The target is PhnB, a putative glyoxalase superfamily protein from bacteria. Its site is a largely helical surface where several alanines lie among charged side chains, with strands and loops at the edges.

Target sequence: MTRTVFALARYEDPAKAIEFLAAAFGFTAHEVSKDDSGAVVHAELLVGDDMIMIGKGQPGGPGIYVAVDDPDAHHDHAKAAGATITMELVDQSYGSREYGCADIEGNTWFFGTYRP

Starting nanobody (VHH) sequence: QVQLQESGGGLVQPGGSLRLSCAASGSTISINTVGWYRQAPGKQREPVAISFSDGRTGYAEPVKGRFTISRDNAQNKVYLQMNSLKPEDTAVYYCWLYDLQTLRGSWGQGTQVTVSS

Co-folded model of the target and the binder:
Amino acid sequence: MTRTVFALARYEDPAKAIEFLAAAFGFTAHEVSKDDSGAVVHAELLVGDDMIMIGKGQPGGPGIYVAVDDPDAHHDHAKAAGATITMELVDQSYGSREYGCADIEGNTWFFGTYRP
Amino acid sequence: QVQLQESGGGLVQPGGSLRLSCAASGSTISINTVGWYRQAPGKQREPVAISFSDGRTGYAEPVKGRFTISRDNAQNKVYLQMNSLKPEDTAVYYCWLYDLQTLRGSWGQGTQVTVSS
């Protein structure tokens, strides 16, 4: 299946953000682009069979939902790596166990069992 | 090529201590992120302790106050001091290095820790 939609998360320091996302969420860098000073300005991270894009810029924008098999373990891993829990683990009425968090630059993430 | 070799695992009684060591080559730990992960049978590999390149550390909740990650930059080694061990800590423990120049993670082969009476 060809991918058509890619989430874009912006960070003031993409290299440090990629370090965090690898440790906290297990995202694996696929491609990285740097400017003349060697600073990361763009990256592509593998998330299972999907991909997200990383750009340099001000954090914010819509939260990103990622389906995971074990949100309880994922929650504990993310918290250990320094994520701030913004929505405690909960069983949602639409059949998902999930939680939400903010990363080291305040971008919002949700992880849950529901797969559309 | 980055290589990581763990040592110091073994069998220990509940309440005991172990110190794991990870020797790194092909990458310099002082400028990179390093960590310890563990995997119990039938479970996914999970982070235990992470030491980020800027000096921040993070610990999984079940090990907070009992485990301490540290570095020896001169010997290019990472340690995990494990105190007050519990049967739930039984797992294969893996050293992890995330190289900030290449943006690639590397894993060691693992060392078994068994906590049993």

All structures and binding outcomes here are a model's predictions, and none has been measured in an assay. Residues are numbered sequentially along each chain, not by an antibody scheme.

The starting binder surrounds target Glu19 with Thr33 from CDR1, Phe52 and Ser53 from CDR2, and Tyr98 and Leu100 from CDR3, while its framework rests against target His77. Each mutant is built on the running best, initially this design.

## Mutant 1

What happens when T33I in CDR1 is combined with L100E in CDR3?

Prediction: The mutant greatly underperforms the starting design in silico. Binder Thr33 and Leu100 both lie against target Glu19, and the threonine hydrogen-bonds to it. Isoleucine cannot make that bond, and the new glutamate may repel the target's. The mutant has no reliable pose, and neither mutation can be blamed alone. Both are dropped.

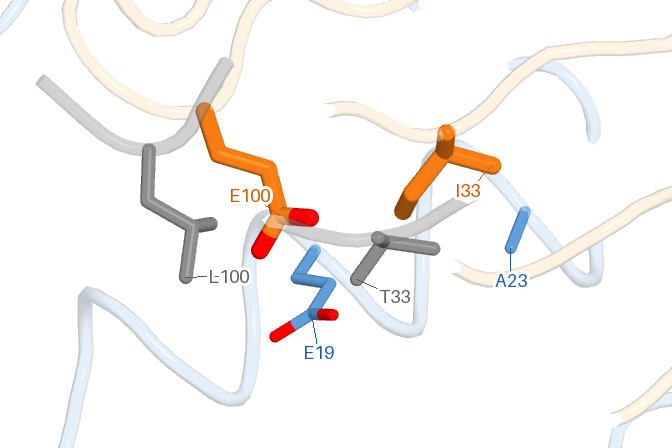
T33I and L100E are shown with target Glu19 and Ala23, with old side chains in gray, new ones in orange and target residues in blue. In every panel, a dashed line is a polar contact in that particular model; only those that persist from model to model count as bonds in the text.

## Mutant 2

How does the CDR2 pair F52Y and S53G fare?

Prediction: It underperforms in silico and is set aside. Binder Phe52 covers target Glu19, Ala23 and Ala81, while binder Ser53 makes both backbone and side-chain hydrogen bonds to that glutamate. Glycine removes a bonding hydroxyl and may loosen the loop, but its effect cannot be separated from the tyrosine's, and the new contacts are uncertain.

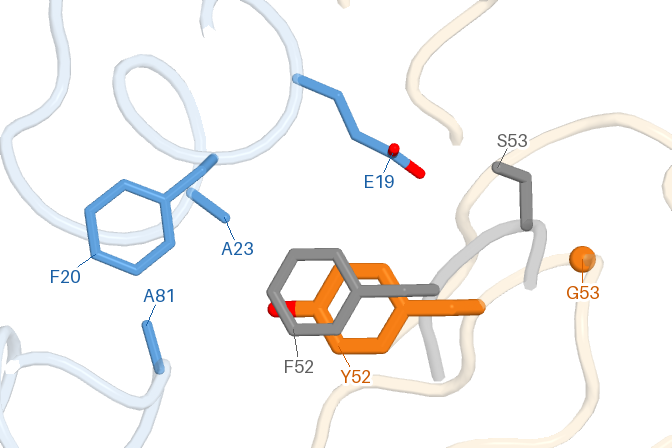
F52Y and S53G are overlaid on the running best's pose beside target Glu19, Phe20, Ala23 and Ala81.

## Mutant 3

What if F52Y is paired with I50S, also in CDR2?

Prediction: This pair underperforms by a wide margin in silico. Binder Ile50 joins Phe52 in covering target Ala23 and Ala81. A small, polar serine would plausibly leave those methyl groups exposed, although no dependable pose confirms this and its effect is not isolated. The running best is unchanged.

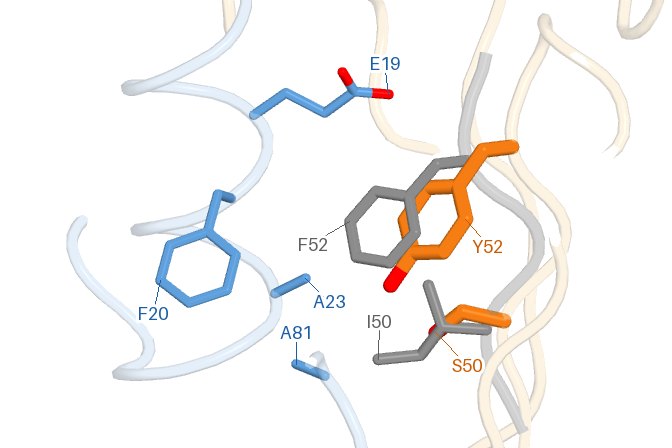
I50S and F52Y are overlaid on the running best's pose near target Glu19, Phe20, Ala23 and Ala81.

## Mutant 4

What does G58V in CDR2 do?

Prediction: In silico, it underperforms the running best. Binder Gly58 only grazes target Ala80. Valine adds bulk and restricts the backbone, which this version of the interface may not accommodate, but the mutant cannot be placed well enough to tell. The glycine stays.

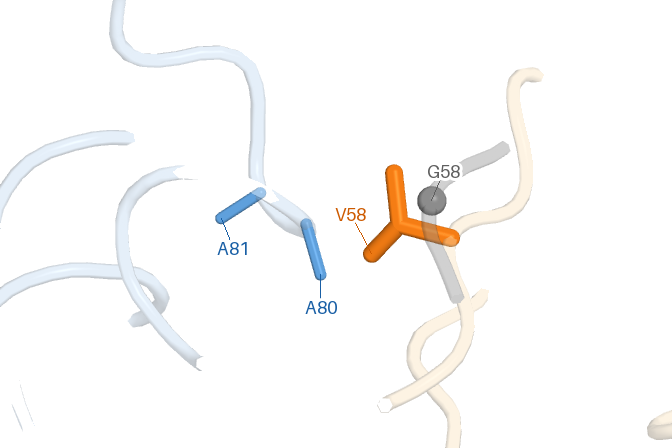
G58V is shown beside target Ala80 and Ala81.

## Mutant 5

How does the binder respond to Y98D in CDR3?

Prediction: It underperforms severely in silico, and the mutation is discarded. The ring of binder Tyr98 rests on target Glu19 and Ala22. No clear pose emerges with aspartate, which probably gives up that broad contact while bringing a negative charge close to the glutamate.

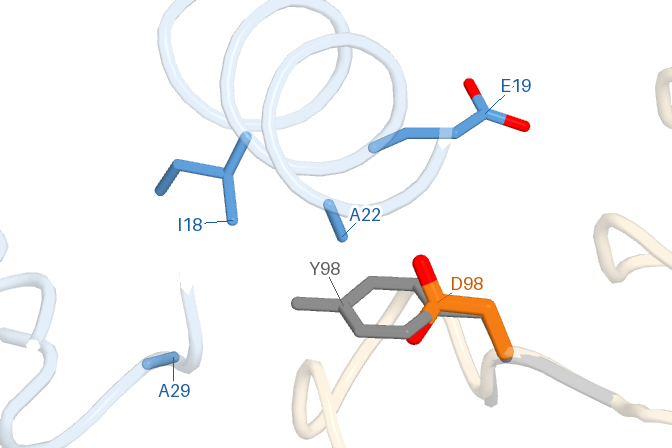
Y98D is overlaid on the running best's pose with target Ile18, Glu19, Ala22 and Ala29.

## Mutant 6

What follows from S53Y in CDR2 together with L103I in CDR3?

Prediction: The combination heavily underperforms in silico. Binder Ser53 hydrogen-bonds to target Glu19, and binder Leu103 touches target Val32. Tyrosine may be too long to reproduce the serine's bond, while isoleucine reshapes a nonpolar contact. With no trustworthy pose, either could contribute, and neither is kept.

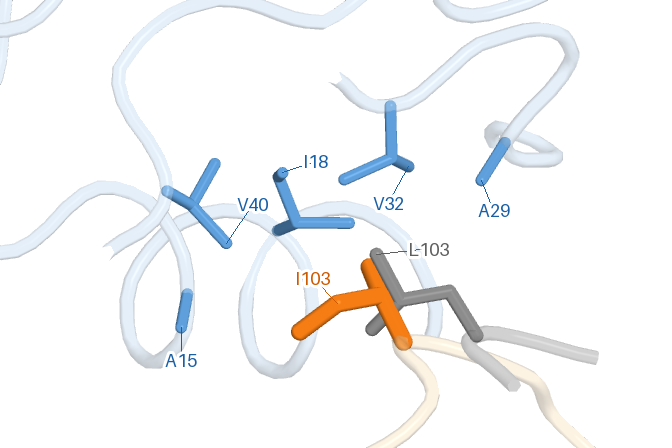
L103I is shown with target Ala15, Ile18, Ala29, Val32 and Val40.

## Mutant 7

What is the effect of Y98W, which enlarges an aromatic ring in CDR3?

Prediction: Tryptophan greatly underperforms tyrosine in silico and is not adopted. Binder Tyr98 fits against target Glu19 and Ala22, whereas the mutant's placement is unresolved. Aromatic character is apparently not enough, and the double ring may be too large for the space.

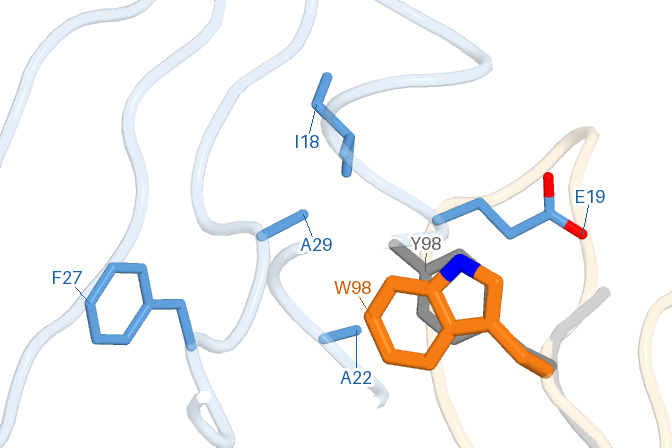
Y98W is overlaid on the running best's pose among target Ile18, Glu19, Ala22, Phe27 and Ala29.

## Mutant 8

How does L103I in CDR3 do by itself?

Prediction: It underperforms in silico, so binder Leu103 remains. Isoleucine branches closer to the backbone and may meet target Val32 less comfortably, though there is no firm pose to inspect. The setback is smaller than in mutant 6, suggesting that S53Y added harm there.

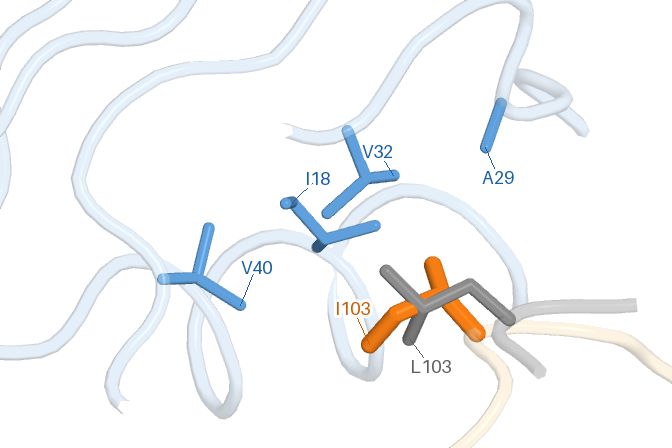
L103I is shown near target Ile18, Ala29, Val32 and Val40.

## Mutant 9

What comes of G105T in CDR3?

Prediction: The mutant underperforms sharply in silico and is dropped. Binder Gly105 has no consistent contact with the target and the mutant lacks a reliable pose, so contacts do not explain the result. The loop may need a backbone shape that glycine adopts more easily.

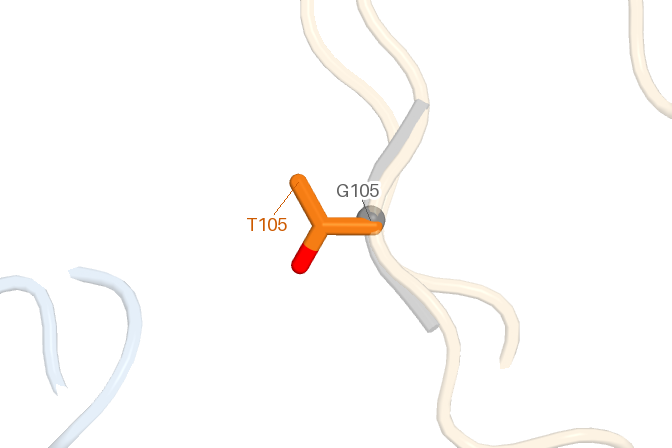
G105T is overlaid on the running best's pose, with no target residue close enough to draw.

## Mutant 10

How does W96I, at the base of CDR3, compare with the running best?

Prediction: In silico it underperforms by a large margin. Binder Trp96 presses against target Ala23. The smaller isoleucine may fail to reach that alanine or to support the surrounding loop, but its position is uncertain. Tryptophan is retained.

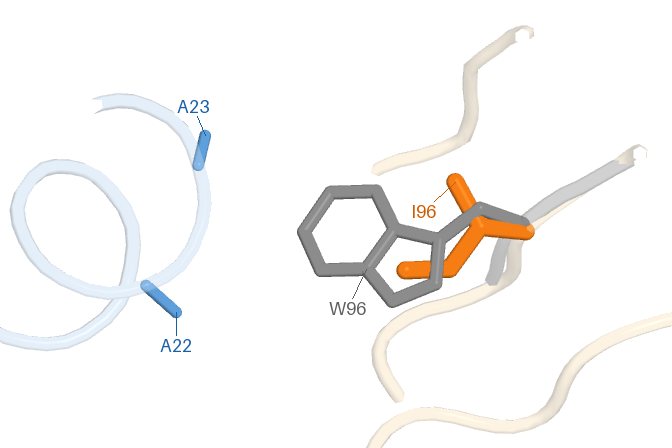
W96I is overlaid on the running best's pose next to target Ala22 and Ala23.

## Mutant 11

What happens when F52R puts a positive charge in CDR2?

Prediction: Arginine strongly underperforms phenylalanine in silico. Binder Phe52 spans target Glu19, Ala23 and Ala81. Arginine could in principle pair with the glutamate, but no convincing pose appears, and a flexible, charged chain probably suits the alanines less well than a flat ring. The starting design is still the running best.

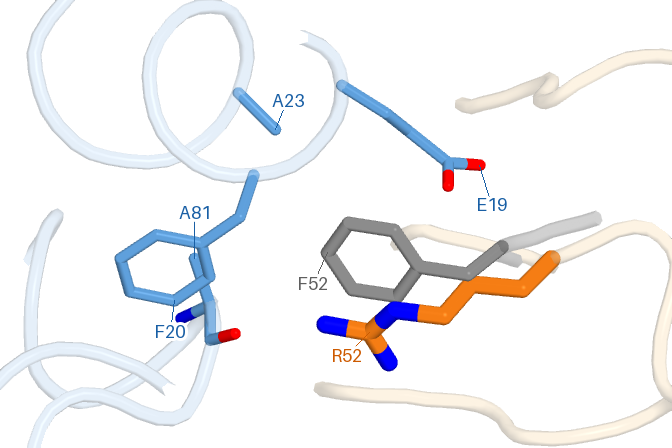
F52R is overlaid on the running best's pose with target Glu19, Phe20, Ala23 and Ala81.

## Mutant 12

What results from combining G58V in CDR2 with Y98F in CDR3?

Prediction: The pair outperforms the running best in silico, and both mutations carry forward. Where binder Gly58 only brushed target Ala80, Val58 sits against target Ala81. Binder Phe98 keeps the ring's contacts with target Glu19 and Ala22 and adds Ile18. Both changes plausibly improve the nonpolar fit.

Elsewhere, binder Tyr37 replaces Glu46 against target His77, binder Gln101 gains a backbone hydrogen bond to target Lys34, and binder Leu103 reaches target Ala15. Binder Phe52 loses touch with target Ala81. Since G58V alone underperforms, Y98F may either supply the gain or allow the valine to fit.

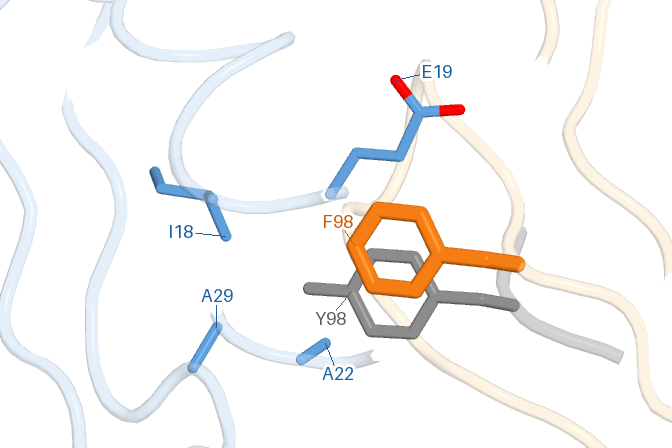
Y98F is shown with target Ile18, Glu19, Ala22 and Ala29.

## Mutant 13

What does shortening a CDR1 side chain with T33A do?

Prediction: This mutant outperforms in silico and becomes the running best. Binder Ala33 still touches target Glu19 but gives up the threonine's hydrogen bond, so the contacts alone do not explain the gain. Perhaps a smaller residue leaves more room for the glutamate, which has another bonding partner in binder Ser53.

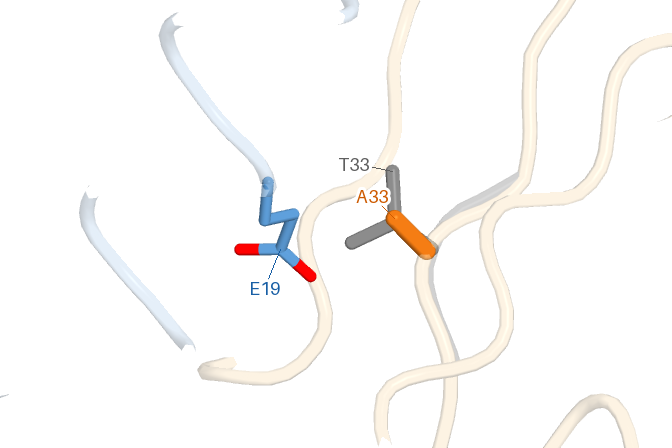
T33A is shown beside target Glu19.

## Mutant 14

How does A33D fare at the same position?

Prediction: Aspartate underperforms alanine in silico. The binder adopts a different pose, in which Asp33 touches and hydrogen-bonds to target His77 instead of lying against target Glu19. Repulsion between the two carboxylates may drive the shift. The running best keeps Ala33.

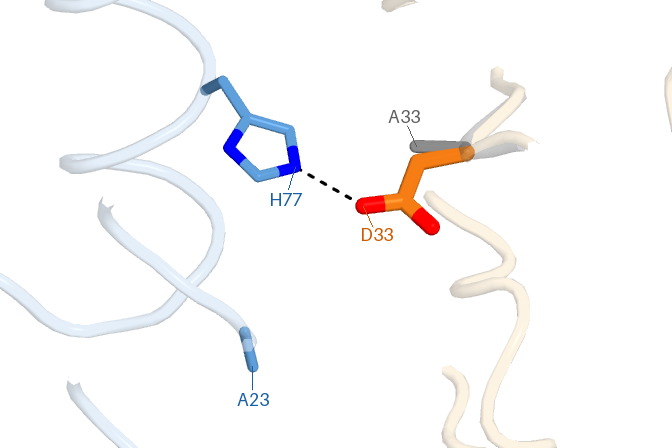
A33D is shown with target Ala23 and His77, with the running best overlaid on the mutant's pose.

## Mutant 15

What does F52Y in CDR2 do as a single mutation?

Prediction: It outperforms the running best in silico and is carried forward. Binder Tyr52 preserves the ring's current contacts with target Glu19, Phe20 and Ala23, and adds a hydrogen bond to the backbone of target Ala81. That extra anchor probably explains the gain. Binder Leu100 also picks up target Ala15, while binder Leu103 loses target Ile18.

Mutants 2 and 3 contain the same tyrosine, so their results likely reflect its partner mutations or the earlier background.

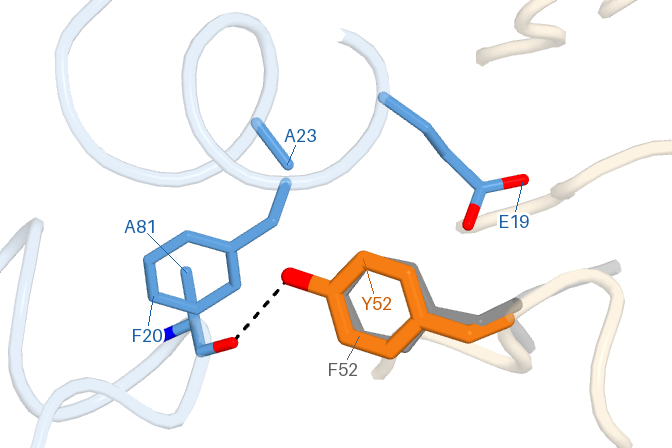
F52Y is shown with target Glu19, Phe20, Ala23 and Ala81.

## Mutant 16

What is the outcome of S53G with R56N, both in CDR2?

Prediction: Together they underperform in silico, and neither is kept. Binder Gly53 loses both of the serine's hydrogen bonds to target Glu19. Binder Arg56 only skims target Phe20, Gly82 and Ile104, and its replacement makes no lasting contact.

Binder Ala33 gains a backbone hydrogen bond to target Glu19, and binder Asp54 forms a salt bridge with target Lys16 as binder Leu100 leaves that lysine. These gains apparently fail to offset the lost serine bonds, though R56N may also contribute.

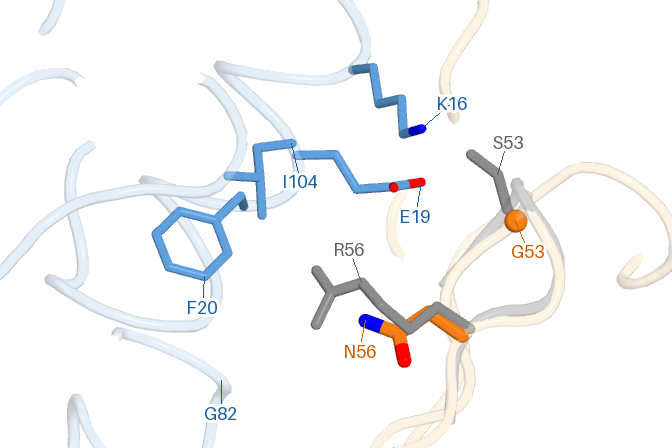
S53G and R56N are shown with target Lys16, Glu19, Phe20, Gly82 and Ile104.

## The overall best

Mutant 15 is the overall best, carrying T33A, F52Y, G58V and Y98F. It far outperforms the starting design in silico, and its interface is predicted with confidence.

Final sequence: QVQLQESGGGLVQPGGSLRLSCAASGSTISINAVGWYRQAPGKQREPVAISYSDGRTVYAEPVKGRFTISRDNAQNKVYLQMNSLKPEDTAVYYCWLFDLQTLRGSWGQGTQVTVSS

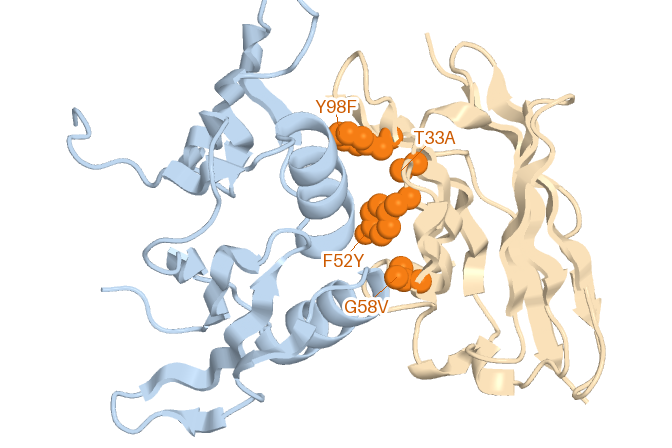
The whole final complex is shown with the target in pale blue, the binder in pale orange and the side chains that differ from the start as orange spheres.

## What this target wants

The predictions favor uncharged binder side chains around target Glu19: a small alanine at 33, a hydrogen-bonding serine at 53 and a leucine at 100. They also favor aromatic rings along the same helix. Binder Phe98 covers target Ile18, Glu19 and Ala22, binder Trp96 meets target Ala23, and binder Tyr52 combines packing with a bond to the backbone of target Ala81.

Nonpolar side chains complete the modelled interface. Binder Ile50 and Val58 cover target Ala81, though the valine is favored only in designs that also have Phe98. Binder Leu103 reaches target Ala15, Val32 and Val40, and framework Pro47 rests on target His77 and Ala80.

In the binder, the predictions disfavor aspartate at 33 or 98, arginine at 52, tryptophan at 98, isoleucine at 96 or 103, and threonine in place of Gly105. Replacing Ile50, Ser53 or Leu100 also looks unfavorable, although that evidence comes only from paired mutations.